# Mutating a minibinder against a Bacillus thioesterase

The target is a PaaI family thioesterase from Bacillus.

Target sequence: MGGFLASAADIMMAYAISSLLSDDNGFASIDLDTTFHRPAFEGMIEIKAEVERLGRTIGYVTAELVQNDKKVASCVSSVLIQQKSIILPKEDA

Starting binder: SNVILYATFPFKSPEALKAAQAVFRRLDELEKAGKSFKEAIRIIYEEASSSEGVRVLEFEIREDYGVLEFRTKFGLYMRLEEEIN

Computed backbone of the complex, before any changes:
């Protein structure tokens, strides 16, 4: 993972997916691709994260990172949707 | 239901990253405990309103909409919103 931009995008993408899953499901990343379009500098980085597709088994989430109205990076991730009872020892639905 | 997340970070601020992670973990904890998104942001709003270093900019709950917008110390801005059909 390539640094601050990727980390900030990753935490936002993770919650964006998690917020749309039922309590019985979680996810695991299949891939994460970050493209750096421009160098980022001291100042403020704006990030928008949203889910592009959410199927039964596969989700696709993106983030766009902007500084001074110019795209500095973009991230895409495919995730595997899986039942939380395998991962967490909580009650099953 | 559509959830859209916006945040603004000071570049390379580990404090802002930690603050954002804490908000998202708290939301996830509340939702796993059975709270809807709207109830979760209400609880975070109440916690934020009594905390130093957090300034709430907008909070609104309706049947088909919820929003919480705030700034923290360390320069983090967040806007969390949901529309429900």
């Amino acid at each position: 993972m390539g640094g601050f931009l990727a980390s900030a995008a990753d935490i936002m993408m993770a919650y964006a997916i998690s917020s749309l899953l039922s309590d019985d499901n979680g996810f695991a990343s299949i891939d994460l691709d970050t493209t750096f379009h421009r160098p980022a500098f001291e100042g403020m980085i704006e990030i928008k994260a949203e889910v592009e597709r959410l199927g039964r088994t596969i989700g696709y989430v993106t983030a766009e990172l902007v500084q001074n109205d110019k795209k500095v990076a973009s991230c895409v991730s495919s995730v595997l949707i899986q039942q939380k009872s395998i991962i967490l020892p909580k009650e099953d639905a | 239901s559509n959830v859209i997340l916006y945040a603004t970070f000071p570049f390379k601020s580990p404090e802002a990253l930690k603050a954002a992670q804490a908000v998202f973990r708290r939301l996830d904890e509340l939702e796993k405990a059975g709270k809807s998104f709207k109830e979760a942001i209400r609880i975070i709003y109440e916690e934020a309103s009594s905390s130093e270093g957090v300034r709430v900019l907008e909070f609104e709950i309706r049947e088909d909409y919820g929003v919480l917008e705030f700034r923290t110390k360390f320069g983090l801005y967040m806007r969390l919103e949901e529309e429900i059909n």

All structures here are predicted, and each binding outcome comes from a computed assessment of the modelled interface, not from a measurement.

## Tryptophan in place of Phe11

What does a larger ring do in this binder loop?

Result: A predicted loss. Tryptophan keeps most of phenylalanine's contacts, including the backbone hydrogen bond to target Gly43, but leaves target Phe4. The larger ring may fit less well.

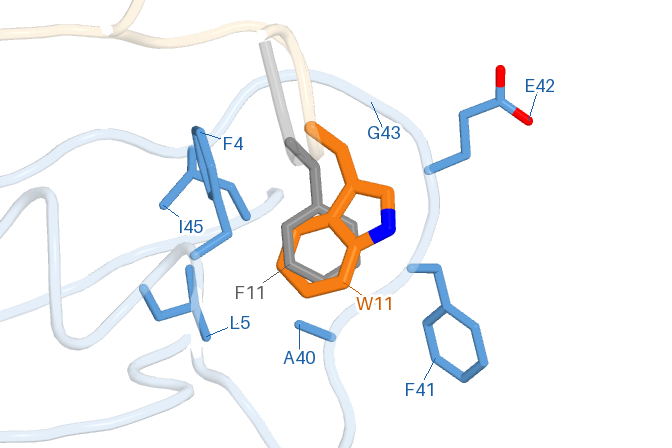
Tryptophan in place of Phe11, near target Phe4, Leu5 and Phe41, with the old side chain gray, the new one orange and target residues blue. In every panel, a dashed line is a polar contact in that particular model; the text follows the consensus of the predictions, so the two can differ.

## Tryptophan in place of Ser13

How does added bulk fare further along the loop?

Result: The predicted loss is large. Serine only grazes target Phe4, while tryptophan packs against it and Gly3. However, binder Leu5 loses its backbone bond to target Ala49, suggesting that the bulk disturbs strand pairing.

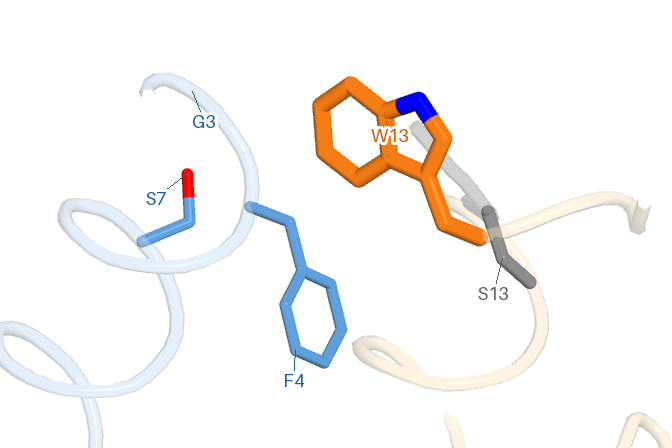
Tryptophan in place of Ser13, near target Gly3 and Phe4, with the old binder overlaid on the new pose.

## Glycine in place of Phe9

What follows when the binder's first strand gives up this ring?

Result: Little predicted change. Packing on target Phe4, Ala8, Met12 and Ile47 disappears, but the pose shifts and binder Phe24 reaches target Phe4 and Ala8, perhaps compensating.

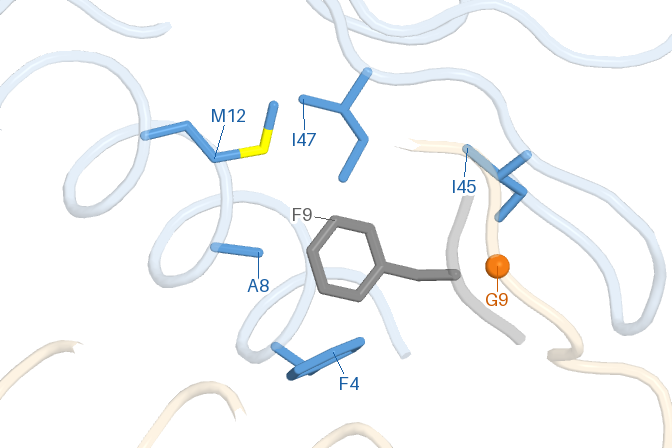
Glycine in place of Phe9, near target Phe4, Met12 and Ile47.

## Serine in place of Phe24

Does a small polar residue suit the binder's first helix here?

Result: This mutant shows a large predicted loss. Serine still touches target Tyr15 but no longer Met12, probably leaving that hydrophobic surface poorly covered.

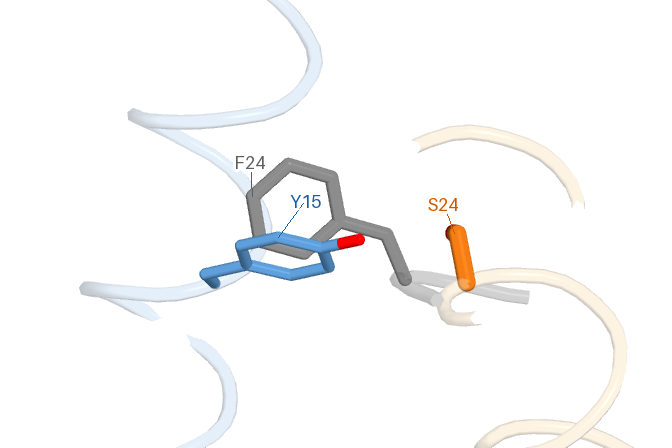
Serine in place of Phe24, near target Tyr15, with the old binder overlaid on the new pose.

## Glycine in place of Phe11, tryptophan in place of Ser13

What if the binder loop carries its ring at a different position?

Result: A large loss is predicted. Tryptophan takes over much of the old ring's site, including target Phe4, Leu5 and Ile45, while glycine makes only glancing contact. Binder Asp28 and Glu31 lose their hydrogen bonds to target Ser18 and Tyr15, which may outweigh the new packing.

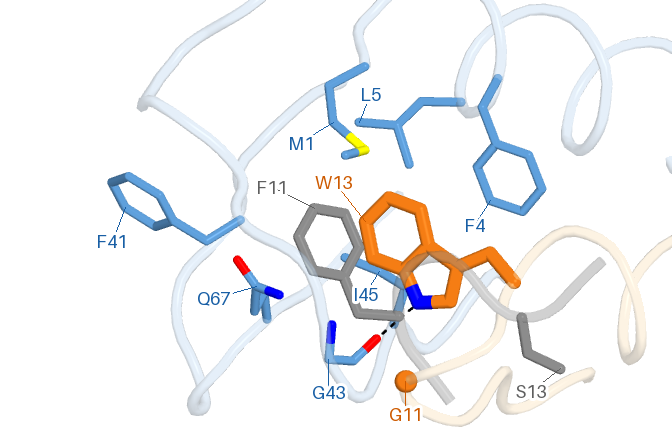
Glycine in place of Phe11 and tryptophan in place of Ser13, near target Phe4, Leu5 and Ile45, with the old binder overlaid on the new pose.

## Histidine in place of Glu31

How does a polar ring compare with an acid in the binder's first helix?

Result: A predicted gain, making this the best design so far. Glutamate hydrogen-bonds to target Tyr15. Histidine packs on target Ala14, Tyr15 and Phe27 and hydrogen-bonds to Ser18 and the Ala14 backbone, while its own backbone bonds to Tyr15. A ring that can both pack and bond seems suited to this partly polar patch.

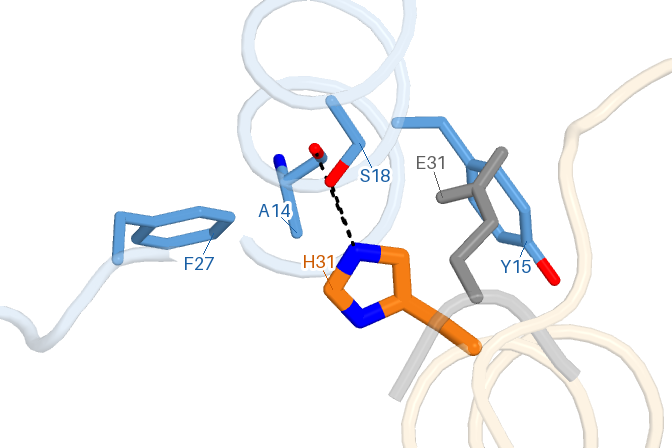
Histidine in place of Glu31, near target Ala14, Tyr15, Ser18 and Phe27, with the old binder overlaid on the new pose.

## Isoleucine in place of Ala7

What does a branched side chain do midway along the binder's first strand?

Result: The mutation brings a predicted gain and joins His31 in the best design so far. Alanine touches target Met12 and pairs with the Ile47 backbone. Isoleucine packs on target Phe4 and pairs with Ile45, so the strand slides by two residues, and binder Val3 now reaches target Met12. Isoleucine's preference for strands and the rearranged packing may both contribute.

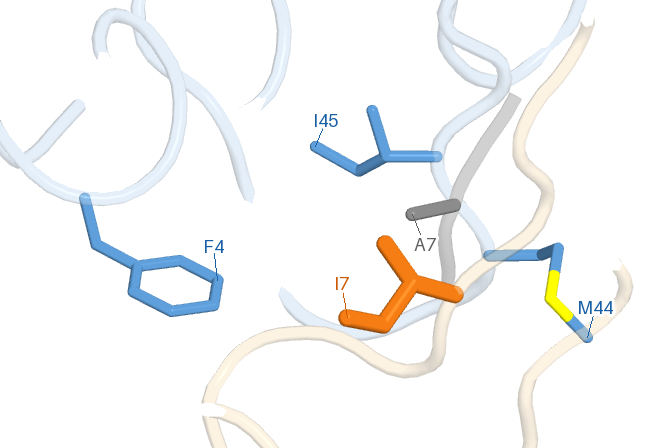
Isoleucine in place of Ala7, near target Phe4 and Ile45, with the old binder overlaid on the new pose.

## Tryptophan in place of Tyr6

Does ring size matter on the other face of this binder strand?

Result: The prediction holds level. Both rings lie against target Met44 and Glu46, so the extra area finds no new partner.

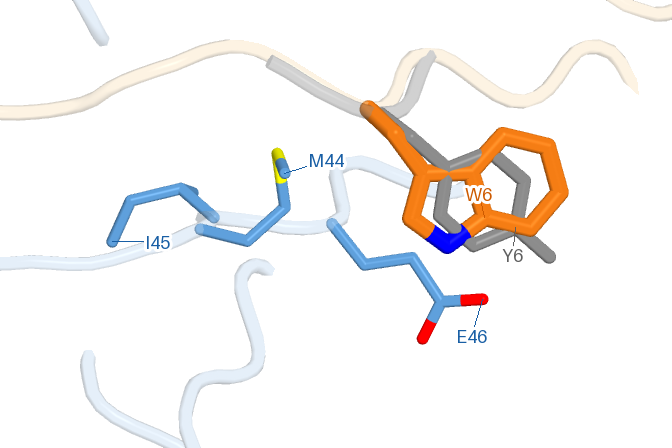
Tryptophan in place of Tyr6, near target Met44 and Glu46.

## Aspartate in place of Ser1, tyrosine in place of Lys32

How do mutations at the binder's N-terminus and in its first helix combine?

Result: No clear predicted change. Aspartate gives up serine's hydrogen bond to the target Ala16 backbone but still bonds to Ser19, through its own backbone. Neither residue at binder position 32 touches the target steadily.

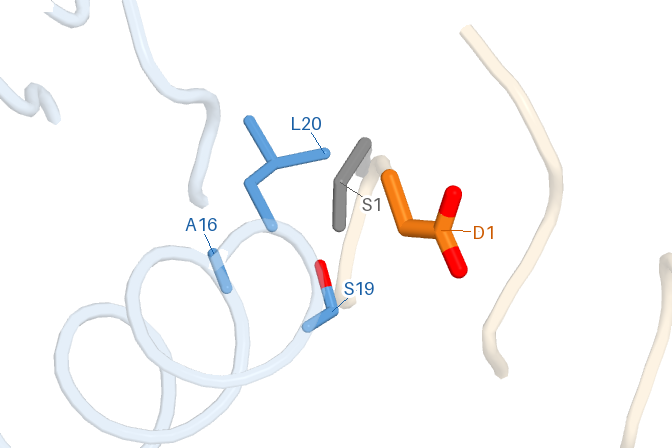
Aspartate in place of Ser1, near target Ala16 and Ser19.

## Valine in place of Leu5, tyrosine in place of Asp28

What comes of shortening a binder strand residue while enlarging a helix residue?

Result: Predicted binding stays much the same. Valine keeps target Met12 and the backbone bond to Ile47 but loses packing on Ile47. Tyrosine rests on target Ile11, which aspartate only brushes. The effects may cancel, though neither is tested alone.

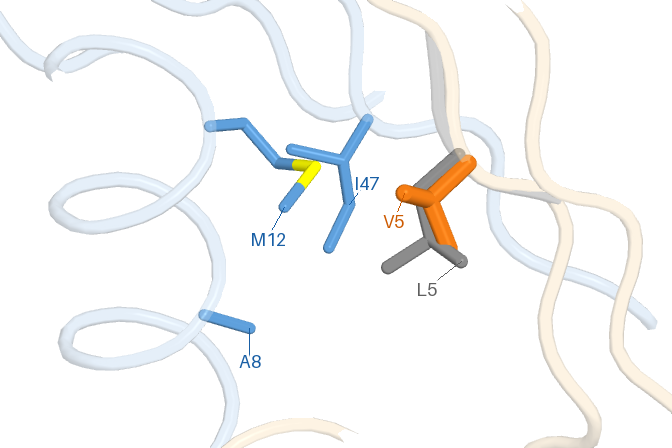
Valine in place of Leu5, near target Met12 and Ile47.

## Methionine in place of Ile4, proline in place of Ala40

How does the binder respond to these mutations in its first strand and second helix?

Result: A large predicted loss, with no reliable placement on the target. Beforehand, Ile4 packs on target Glu46 and Lys48, and Ala40 on target Tyr15. Proline, which cannot donate a backbone hydrogen bond, may disrupt the helix, but methionine could also be responsible.

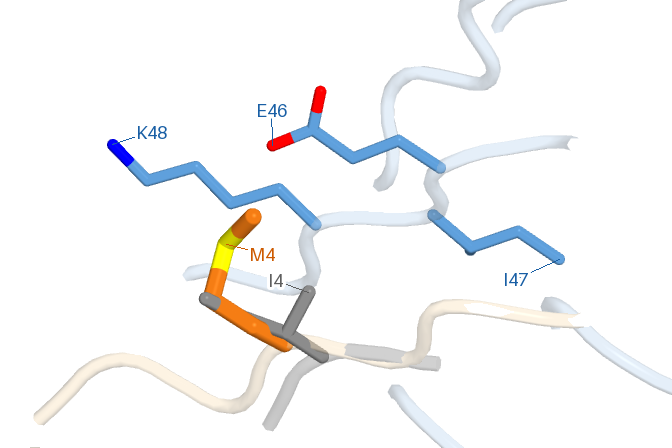
Methionine in place of Ile4, near target Glu46 and Lys48.

## Phenylalanine in place of Ile7

How does an aromatic residue fare at this binder strand position?

Result: Neither a gain nor a loss is predicted. The ring retains target Phe4 and adds Leu5, Ile45 and Ile47. Binder Phe9 meanwhile loses target Leu5, so the packing may simply be redistributed.

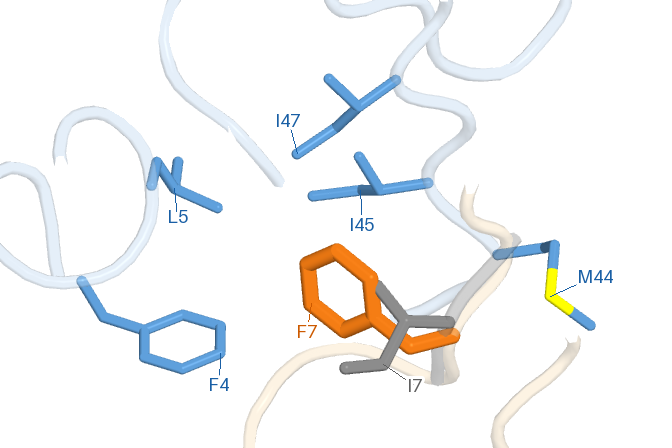
Phenylalanine in place of Ile7, near target Phe4, Leu5, Ile45 and Ile47.

## Isoleucine in place of Phe11, leucine in place of Phe24

What happens when rings in the binder's loop and first helix become aliphatic?

Result: The pair gives a predicted gain, and both enter the best design so far. Ile11 keeps target Phe4, and Leu24 keeps target Phe4, Ala8 and Ile11. Binder Leu17 now also reaches target Phe4. Smaller hydrophobic side chains may settle more snugly, but the contacts change too little to explain the gain, and neither mutation can be credited alone.

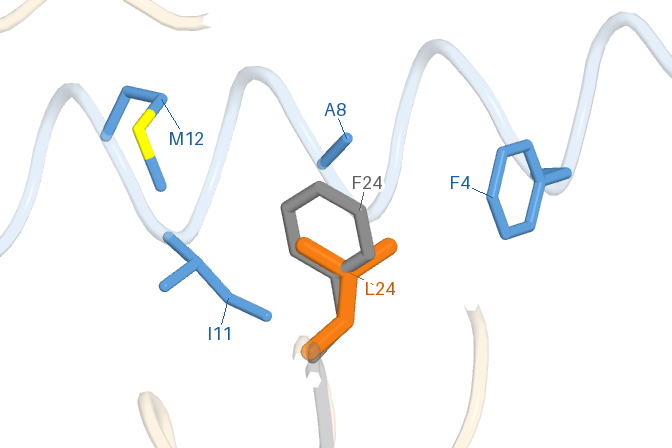
Leucine in place of Phe24, near target Phe4, Ala8 and Ile11.

## Alanine in place of Asn85

Does the binder's last residue need a polar side chain?

Result: There is no real predicted difference. Asparagine's hydrogen bond to target Glu50 goes, and alanine makes no lasting contact. This terminal bond apparently adds little.

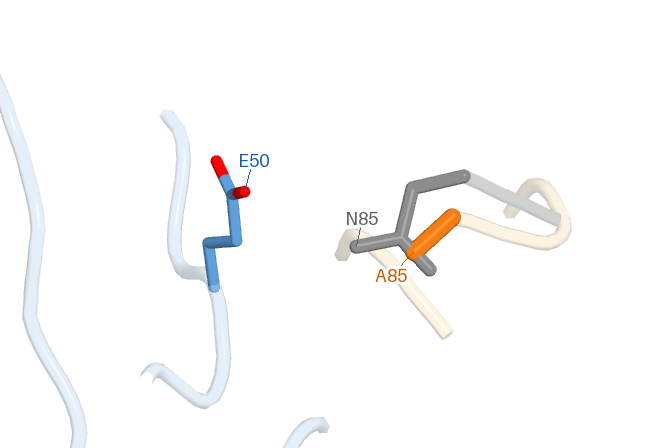
Alanine in place of Asn85, near target Glu50.

## Tyrosine in place of Asn85

What does a ring do at the same terminus?

Result: The prediction barely moves. Packing against target Glu50 replaces the hydrogen bond, again suggesting a tolerant position.

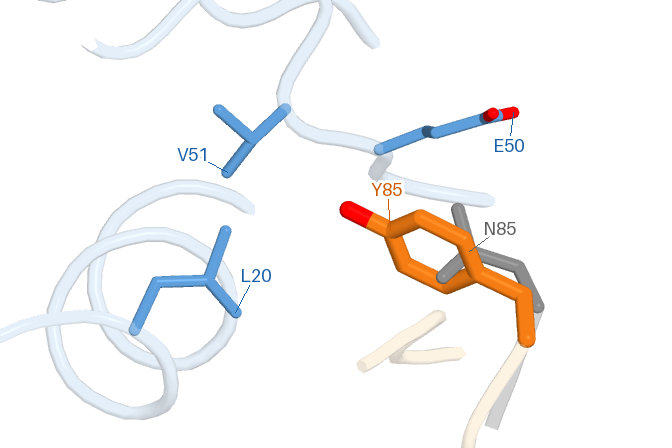
Tyrosine in place of Asn85, near target Glu50.

## Tyrosine in place of Phe9

How does a hydroxyl affect this binder strand residue?

Result: Predicted binding is essentially unchanged. Since the strand slid, Phe9 sits among target Met1, Leu5, Ala40, Phe41 and Ile45. Tyrosine keeps all but Met1, along with the backbone bond to target Gly43, and its hydroxyl gains no bond to the target.

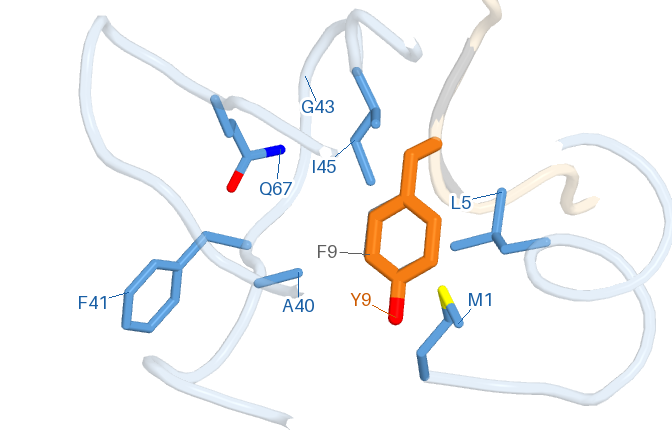
Tyrosine in place of Phe9, near target Leu5, Phe41 and Ile45.

## Isoleucine in place of Phe9

How does a branched side chain compare there?

Result: A loss is predicted. Isoleucine leaves the pocket for target Phe4 and pairs with Ile45 instead of Gly43, returning the strand to its original register. The ring probably helps anchor the shifted arrangement. Glycine was tolerated here, but in the starting design, before Phe9 occupied this pocket.

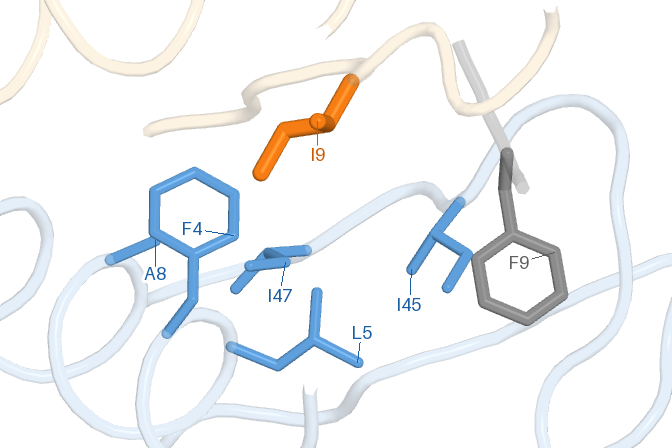
Isoleucine in place of Phe9, near target Phe4 and Ile45, with the old binder overlaid on the new pose.

## Leucine in place of Ile7, asparagine in place of Pro10

What do these mutations do to the binder's first strand and the following loop?

Result: The mutant is predicted to bind about as well. Leucine trades target Phe4 for Met12 and Ile47, restoring the original register, and asparagine touches target Gly43 and Met44 rather than proline's Glu42. Sliding back therefore need not bring a predicted loss.

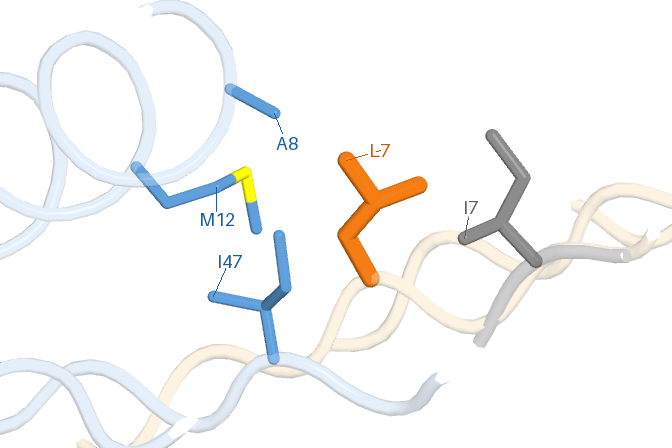
Leucine in place of Ile7, near target Met12 and Ile47, with the old binder overlaid on the new pose.

## Serine in place of Asn2

What does a smaller polar residue do where the binder's first strand begins?

Result: No appreciable predicted change. A hydrogen bond to target Glu50 replaces packing on Lys48 and Glu50, while binder Ser1 loses its bond to target Ser19, apparently an even exchange.

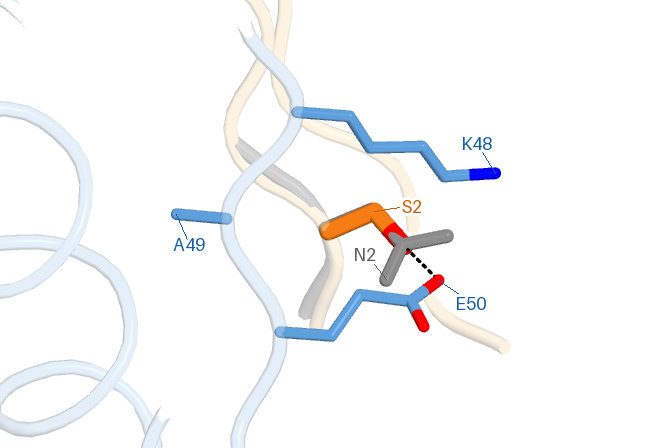
Serine in place of Asn2, near target Lys48 and Glu50.

## The best design and what the target favors

The best design overall carries Ile7, Ile11, Leu24 and His31. It shows a large predicted gain over the start, with a confidently modelled interface.

Final binder: SNVILYITFPIKSPEALKAAQAVLRRLDELHKAGKSFKEAIRIIYEEASSSEGVRVLEFEIREDYGVLEFRTKFGLYMRLEEEIN

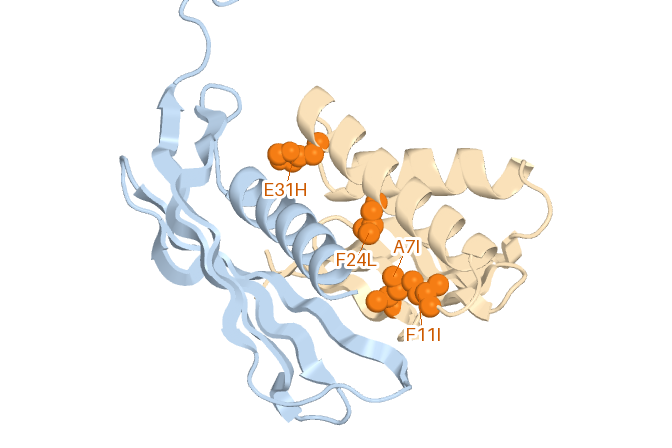
The final complex, with the target pale blue, the binder pale orange and side chains that differ from the start as orange spheres.

The predictions favor a binder strand paired with the target backbone from Gly43 to Ala49. Hydrophobic residues at binder positions 3, 5 and 7 cover target Met12, Ile47 and Phe4. In this register, phenylalanine or tyrosine at position 9 fills the pocket by target Leu5, Phe41 and Ile45.

They also favor medium-sized aliphatic residues at binder positions 11 and 24, tested together, around target Phe4, and histidine at 31 to pack and hydrogen-bond near target Tyr15 and Ser18. Binder positions 1, 2, 6, 32 and 85 tolerate the alternatives tried.

The predictions disfavor tryptophan at binder positions 11 or 13, serine at 24, isoleucine at 9 in the final arrangement, and methionine at 4 combined with proline at 40.